# Tuning an antibody Fv against a Pseudomonas I78 family peptidase inhibitor

The surface this antibody covered on its target, a peptidase inhibitor I78 family protein from Pseudomonas, ran from an N-terminal helix across the neighbouring strands and loops. It mixed hydrophobic patches with polar and charged side chains. All structures and binding outcomes here were predicted, not measured.

Target sequence: MNNEEAKAALAKLIGCEYTEATKAEITKLTGRARVVGPTDASTMEIDESRIHVLAGGNGVITGFRFG

Starting Fv: VH: QVQLVQSGAEVKKPGSSVKVSCKASGGSISRSAIGWVRQAPGQGLEWVGSVVPILGVINYARKFQGRVTITADKSSNIAYMELTSLRFEDTAVYYCARGMEETVGGVVFYDVDDFEVWGQGTTVTVSS VL: QSALTQPPSASGSPGQSVTISCTGTYNDIGGDNDVSWYQQHAGKVPKLMIFEFSKRPSGVPDRFSGSKSGNTASLTVSGLQAEDEADYYCSSLLDNLGRLVFGGGTKLTVL

Structure prediction before any mutation:
Amino acid sequence: MNNEEAKAALAKLIGCEYTEATKAEITKLTGRARVVGPTDASTMEIDESRIHVLAGGNGVITGFRFG
Amino acid sequence: QVQLVQSGAEVKKPGSSVKVSCKASGGSISRSAIGWVRQAPGQGLEWVGSVVPILGVINYARKFQGRVTITADKSSNIAYMELTSLRFEDTAVYYCARGMEETVGGVVFYDVDDFEVWGQGTTVTVSS
Amino acid sequence: QSALTQPPSASGSPGQSVTISCTGTYNDIGGDNDVSWYQQHAGKVPKLMIFEFSKRPSGVPDRFSGSKSGNTASLTVSGLQAEDEADYYCSSLLDNLGRLVFGGGTKLTVL
Repeated sequence: MNNEEAKAALAKLIGCEYTEATKAEITKLTGRARVVGPTDASTMEIDESRIHVLAGGNGVITGFRFG
Repeated sequence: QVQLVQSGAEVKKPGSSVKVSCKASGGSISRSAIGWVRQAPGQGLEWVGSVVPILGVINYARKFQGRVTITADKSSNIAYMELTSLRFEDTAVYYCARGMEETVGGVVFYDVDDFEVWGQGTTVTVSS
Repeated sequence: QSALTQPPSASGSPGQSVTISCTGTYNDIGGDNDVSWYQQHAGKVPKLMIFEFSKRPSGVPDRFSGSKSGNTASLTVSGLQAEDEADYYCSSLLDNLGRLVFGGGTKLTVL
């Protein structure tokens, strides 16, 4: 699936709390192995298939971006 | 279309507080990202913080953490930014702005990084 | 310090093209794929011209185009007109916690 399709598959997670289980759920929904949580460090590598989870300070998921 | 109307200009003393309002008309702020951006005289744009009211999400620039409070009242359709312990360098025009909405598969994504609608600005002057 | 560096000024003659750069570091841009550009005329509110590196909001003429290469985003104004004289700011997310940063701005002069 392309990034737009992946974003659509993840839409139901917006408004949910980010937890330890969230990475596995994202992988299950998208088939993408590389997921960066809101406070995780990421590599300087550019990888358009890598999913970044955006969240507020309260841990609520606000969106996703790719790169 | 959606318009953002801000409260009027304020003159404040150092050490006091200011609360700027941003009322939306022509649409609800509930599902929007509302950002606050300031501009000191002759200077560039500086992001202060944002709120996504329906998600209860609030983010602040690190520089303002501890001095700024951003809130939204969904029933009145008004967002607020309060800045405390005012300093001379807080003199600026303060804008509110609404993020772009993107709908994918029938779900609205809240865009916190692209501001398409801007309020007229509120001049805050800090002087003794 | 600012995560996004812009030249303080740029200039061109009517009908020419001008390119304004916005350079970040890998650590200061939450990826390099979501840069936005704003135009601000003197005494006016900012206007969103480009988002997601190269997309134009409705009503923005196609002589405004955006691109990226590595950690640098560029705004190109082709067919330069007198009304393009303004300040231009890039912006990007600083991190995955929704914190935003603006570049220092570029004053574009039409000669």

Numbering is sequential along each chain. Binder residues carry VH or VL, and unprefixed residues are the target's. Each variant was built on the best design so far, called the reference.

## 1. VH V52→I, VH F109→V, VL L97→G

Per the prediction, these swaps appeared to compromise binding. VH F109 had rested on helix residues K7, A11 and I14, and VL L97 on P38 and T39. Shrinking both plausibly removed useful hydrophobic surface, but the variant could not be placed reliably enough to check. The starting design stayed the reference.

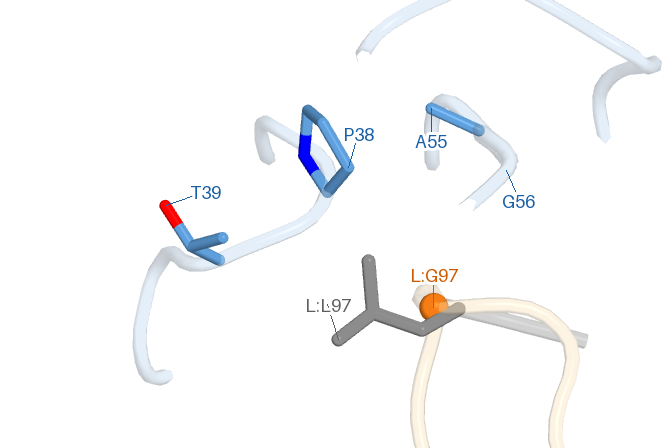
VL L97→G near target P38 and T39, with the old residue gray, the new one orange and the target blue. Only one of the repeated predictions is pictured each time, with dashes for its possible hydrogen bonds; the text follows the consensus of the predictions, so the two can differ.

## 2. VH F109→Y, VL Y26→W, VL G98→L

My guess from the model was that this set left binding about unchanged. VH Y109 kept the helix contacts and hydrogen-bonded to the K7 backbone, VL W26 still lay against M44, and VL L98 reached L54, A55 and T62. The extra contacts brought no clear benefit, and the swaps were dropped.

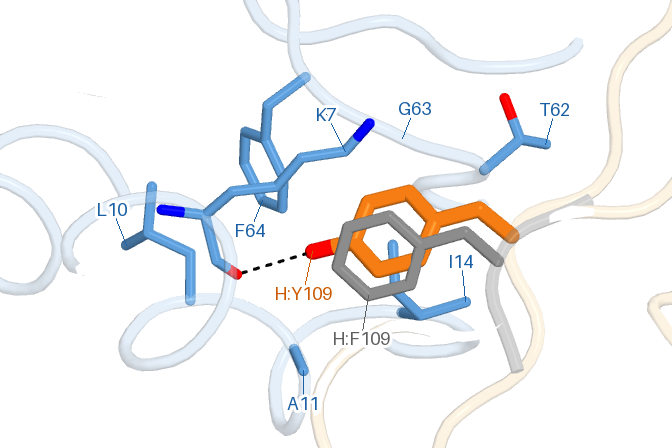
VH F109→Y beside target K7, A11, I14 and G63.

## 3. VH V52→I, VL G31→F, VL N33→E

Against the reference, this trio raised predicted affinity. VL F31 laid a ring against H52, R65, F66 and G67, where glycine had made no lasting contact. VL E33 paired with the positive K7, VH I52 reached T62, and VL D32 gained a backbone hydrogen bond with F66. Any of these could have helped, and all three swaps were carried forward.

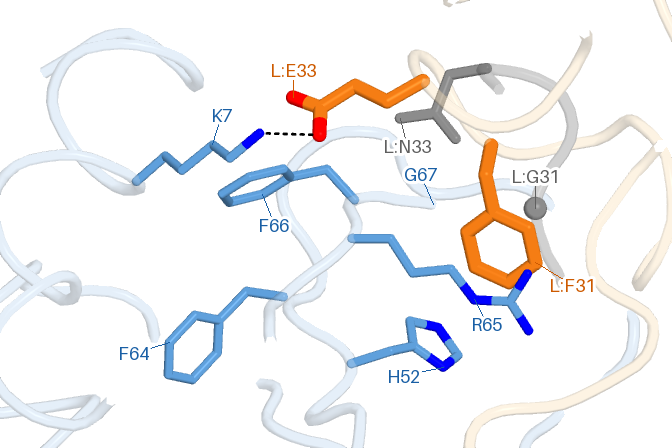
VL G31→F and VL N33→E near target K7, H52, R65 and F66, with the old binder overlaid on the new pose.

## 4. VH A33→S, VH I58→T, VH G99→T

In the model, these swaps appeared to boost binding, and they joined the reference. Only VH T58 even grazed the target, at G57, so the effect was probably indirect. VH F109 gained contact with F64, while VH Y110 met I14 and made a backbone hydrogen bond with T62. Some contacts lapsed, including the VH G56 bond to N58.

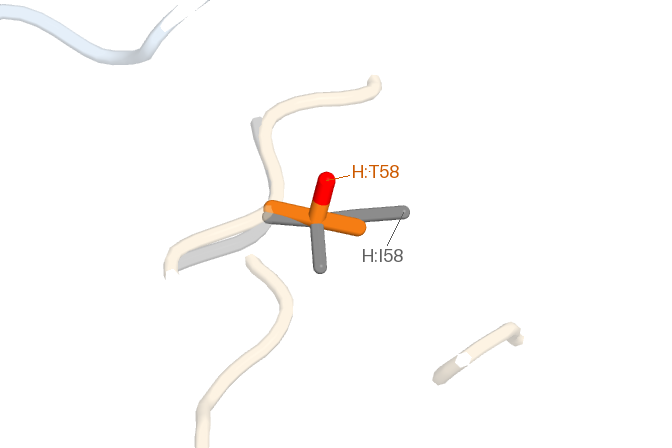
VH I58→T, with no target residue near enough to draw.

## 5. VH I54→R, VH G56→D, VH V104→I, VH G105→N

I read the prediction as saying that this set strengthened binding. The longer VH I104 touched K7 as well as A8, perhaps covering the helix better. VH N105 only brushed A8, VH D56 stayed marginal at N58, and VH R54 found no stable partner. All four were kept, though none could be credited alone.

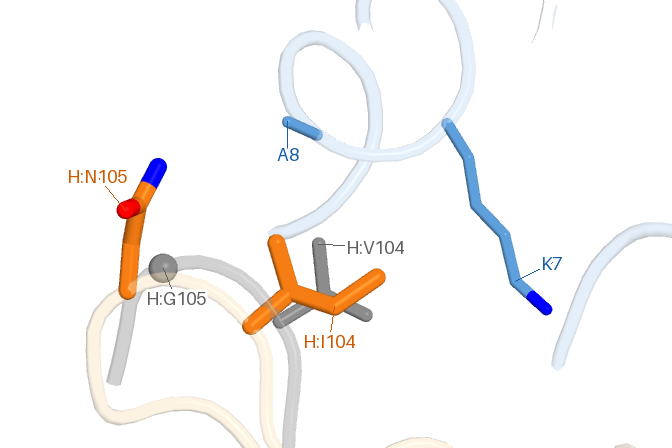
VH V104→I and VH G105→N beside target K7 and A8.

## 6. VH D56→E, VH Y110→R

With the reference as baseline, this pair lowered computed affinity and was discarded. Little changed at VH 56, but VH R110 lost the tyrosine's packing against I14 and its backbone bond with T62. Neighbouring VH D111 also lost a salt bridge to K7, suggesting that the tyrosine had helped hold CDR-H3 in place.

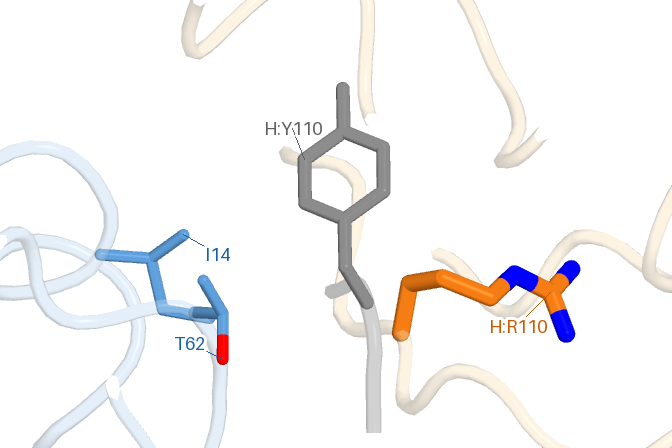
VH Y110→R next to target I14 and T62.

## 7. VH L55→K, VH F109→Y, VH V112→I, VL D32→Y

As modelled, these swaps appeared to compromise binding severely. The pose shifted: VH K55 lay against I14, whereas leucine had covered V60 and T62, and VH Y110 lost its hold on T62. A charge may have suited that hydrophobic spot poorly. New contacts from VH Y109, VH I112 and VL Y32 did not compensate, and the reference stood.

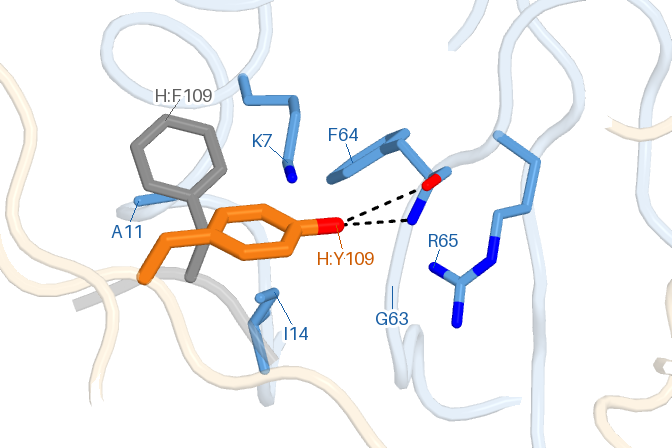
VH F109→Y near target K7, A11, I14 and F64, with the old binder overlaid on the new pose.

## 8. VH F109→L, VH Y110→F, VL F31→G, VL D34→Y

My expectation from the model was that this set weakened binding. VH L109 no longer reached A11 or F64, VH F110 lost the T62 backbone bond, and VL Y34 traded a salt bridge with R65 for simple packing. VL F31 had no steady contact in this reference, so its removal was hard to judge. Nothing was retained.

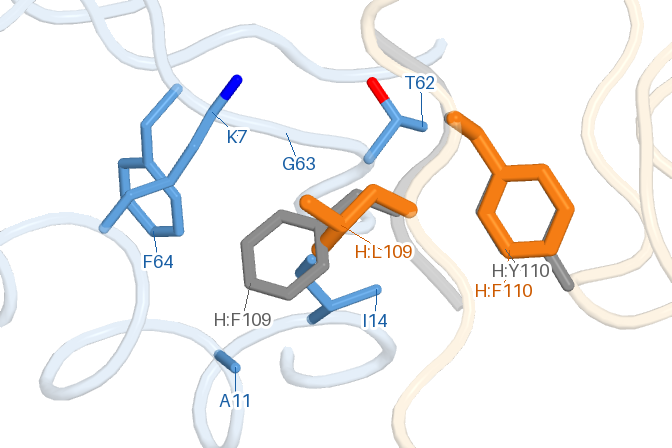
VH F109→L and VH Y110→F among target K7, A11, I14, T62 and F64.

## 9. VH I104→T, VH V108→I, VH F109→Y, VL D34→I

Relative to the reference, these swaps lowered predicted affinity and were set aside. VH T104 let go of K7 and A8, and VH Y109 bonded to the K7 backbone but lost A11 and F64. VH I108 stayed peripheral. VL I34 touched R65 without offering it a countercharge, which probably added to the cost.

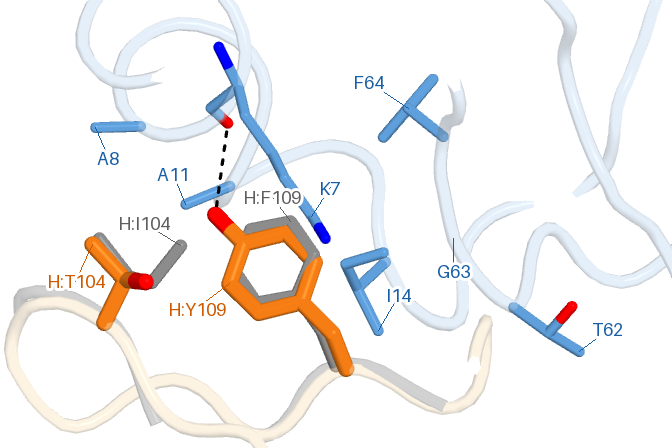
VH F109→Y and VH I104→T along target K7, A8, A11 and I14.

## 10. VH V108→F, VL L94→A

Per the prediction, this pair appeared to boost binding, and it became part of the reference. Direct contacts did not explain why: VH 108 only skimmed I14 before and after, and VL 94 had no steady partner. Elsewhere, VL F31 regained G67 and VL E33 re-formed its salt bridge with K7, so the loops may have settled differently.

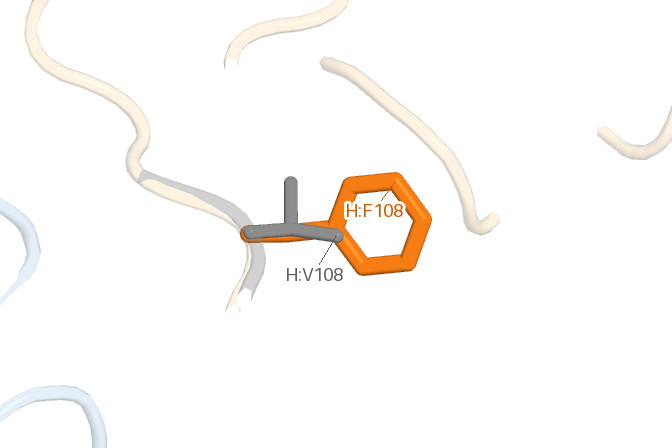
VH V108→F, with no target residue within drawing range.

## 11. VH I104→V, VH D111→Y, VL N96→I

My guess from the model was that this trio weakened binding greatly. VH V104 kept its contacts, but VH Y111 gave up the K7 salt bridge and a hydrogen bond to the F64 backbone. VL N96 had hydrogen-bonded to H52, R65 and the A55 backbone, whereas isoleucine merely grazed P38, T39 and D40. Losing these polar anchors was the likely cause, and the variant was dropped.

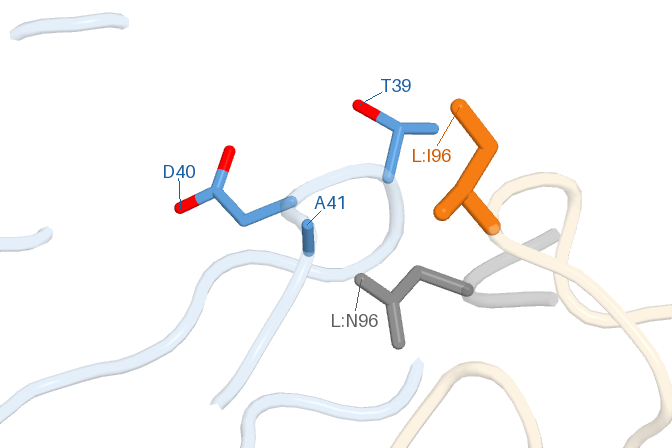
VL N96→I near target T39, D40 and A41, with the old binder overlaid on the new pose.

## 12. VH F109→K, VL D34→W

Compared with the reference, these swaps lowered modelled affinity, so neither was kept. VH K109 held none of the ring's contacts, as might be expected for a positive charge on a hydrophobic patch beside K7. VL W34 leaned on L54 and R65 but could not replace the salt bridge.

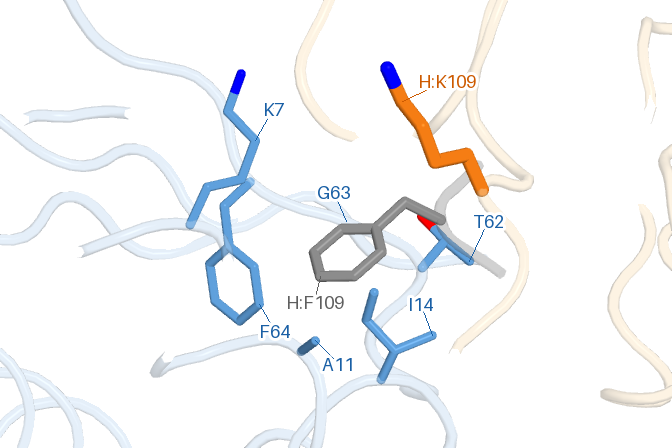
VH F109→K facing target K7, A11, I14 and F64.

## 13. VH I104→D, VH F109→Y, VL L93→D

In the prediction, this set appeared to compromise binding badly. VH D104 and VH Y109 both lost hold of the helix, and VL D93 scarcely reached R65. Tyrosine had been tolerated in variant 2, so I suspected the aspartates: each replaced hydrophobic packing without forming a salt bridge to the nearby positive residue. The reference was unchanged.

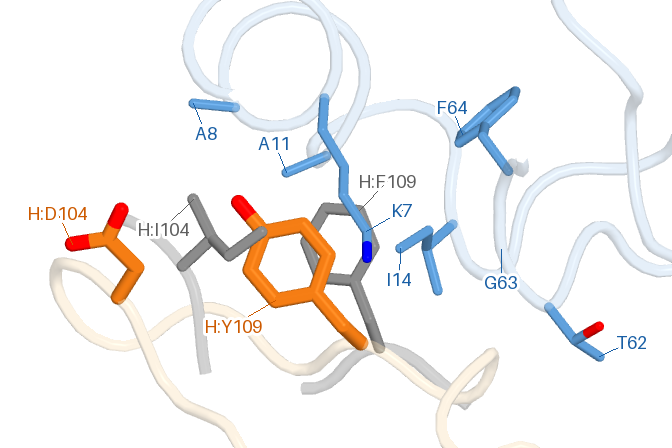
VH F109→Y and VH I104→D by target K7, A8, A11 and I14.

## 14. VH D56→Q, VH D111→V, VL F31→M, VL L97→F

I took the model to mean that these swaps weakened binding sharply, and none went forward. VH V111 lost the aspartate's links to K7, G63 and F64, while VL M31 left the H52 and R65 patch and just brushed S42. Those losses seemed the likelier causes, since VH Q56 and VL F97 kept their predecessors' contacts.

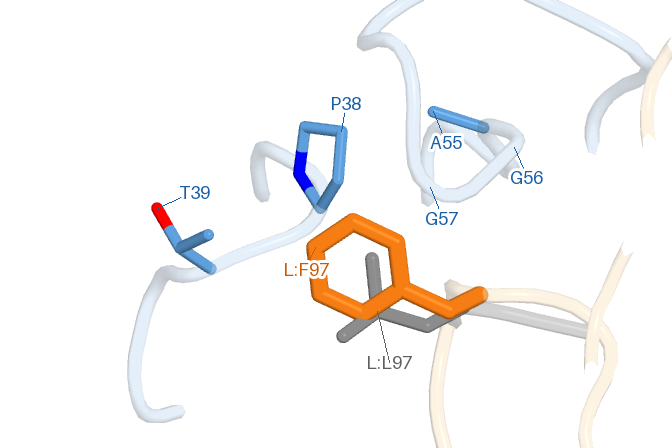
VL L97→F beside target P38 and T39.

## 15. VH F109→I, VL L93→I

With the reference as baseline, this pair lowered predicted affinity and was not adopted. VL I93 added contact with L54, but VH I109 retained only I14, and the VH E102 salt bridge and VH Y110 backbone bond disappeared. A branched aliphatic side chain apparently could not span the patch as the ring had.

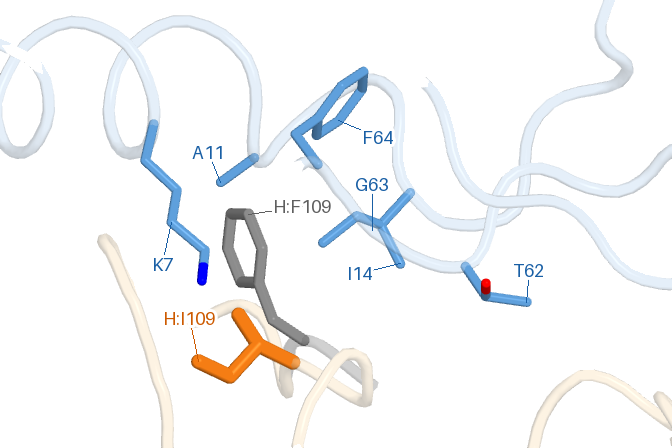
VH F109→I against target K7, A11, I14 and F64.

## The resulting design and what the target wants

The best design was variant 10, predicted to bind far better than the start, with a confidently modelled interface. It carried the swaps from variants 3, 4, 5 and 10.

Final Fv: VH: QVQLVQSGAEVKKPGSSVKVSCKASGGSISRSSIGWVRQAPGQGLEWVGSVIPRLDVTNYARKFQGRVTITADKSSNIAYMELTSLRFEDTAVYYCARTMEETINGVFFYDVDDFEVWGQGTTVTVSS VL: QSALTQPPSASGSPGQSVTISCTGTYNDIGFDEDVSWYQQHAGKVPKLMIFEFSKRPSGVPDRFSGSKSGNTASLTVSGLQAEDEADYYCSSLADNLGRLVFGGGTKLTVL

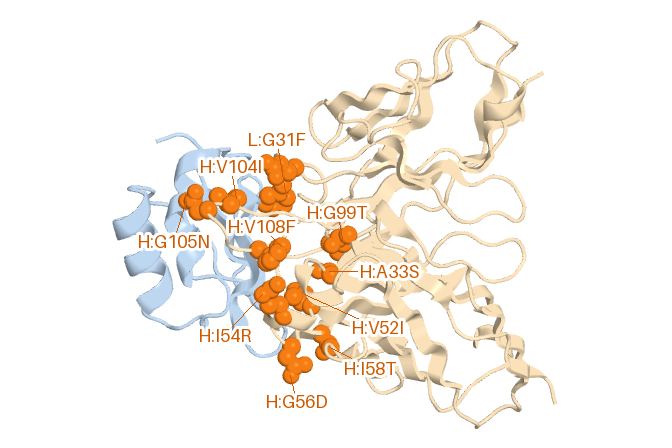
The final complex, with the target pale blue, the binder pale orange and side chains that differ from the start as orange spheres.

Swaps always came in groups, so these preferences are inferences. On the helix, the predictions favored hydrophobic cover: isoleucine at VH 104 and phenylalanine at VH 109, where tyrosine was at best tolerated. Along the strands, they favored VH I52, VH L55 and VH V57 around T62, VH Y110 bonded to its backbone, and a ring at VL 31 over H52 and R65.

The target's positive charges were best met by well-placed acids: VH E102, VH D111 and VL E33 for K7, and VL D34 for R65. VL N96 supplied a compact hydrogen-bonding anchor. The predictions argued against replacing VH D111, VL D34 or VL N96 with hydrophobic or aromatic residues, removing the ring at VH 109, or putting charges at packing positions such as VH 55, VH 104, VH 110 and VL 93.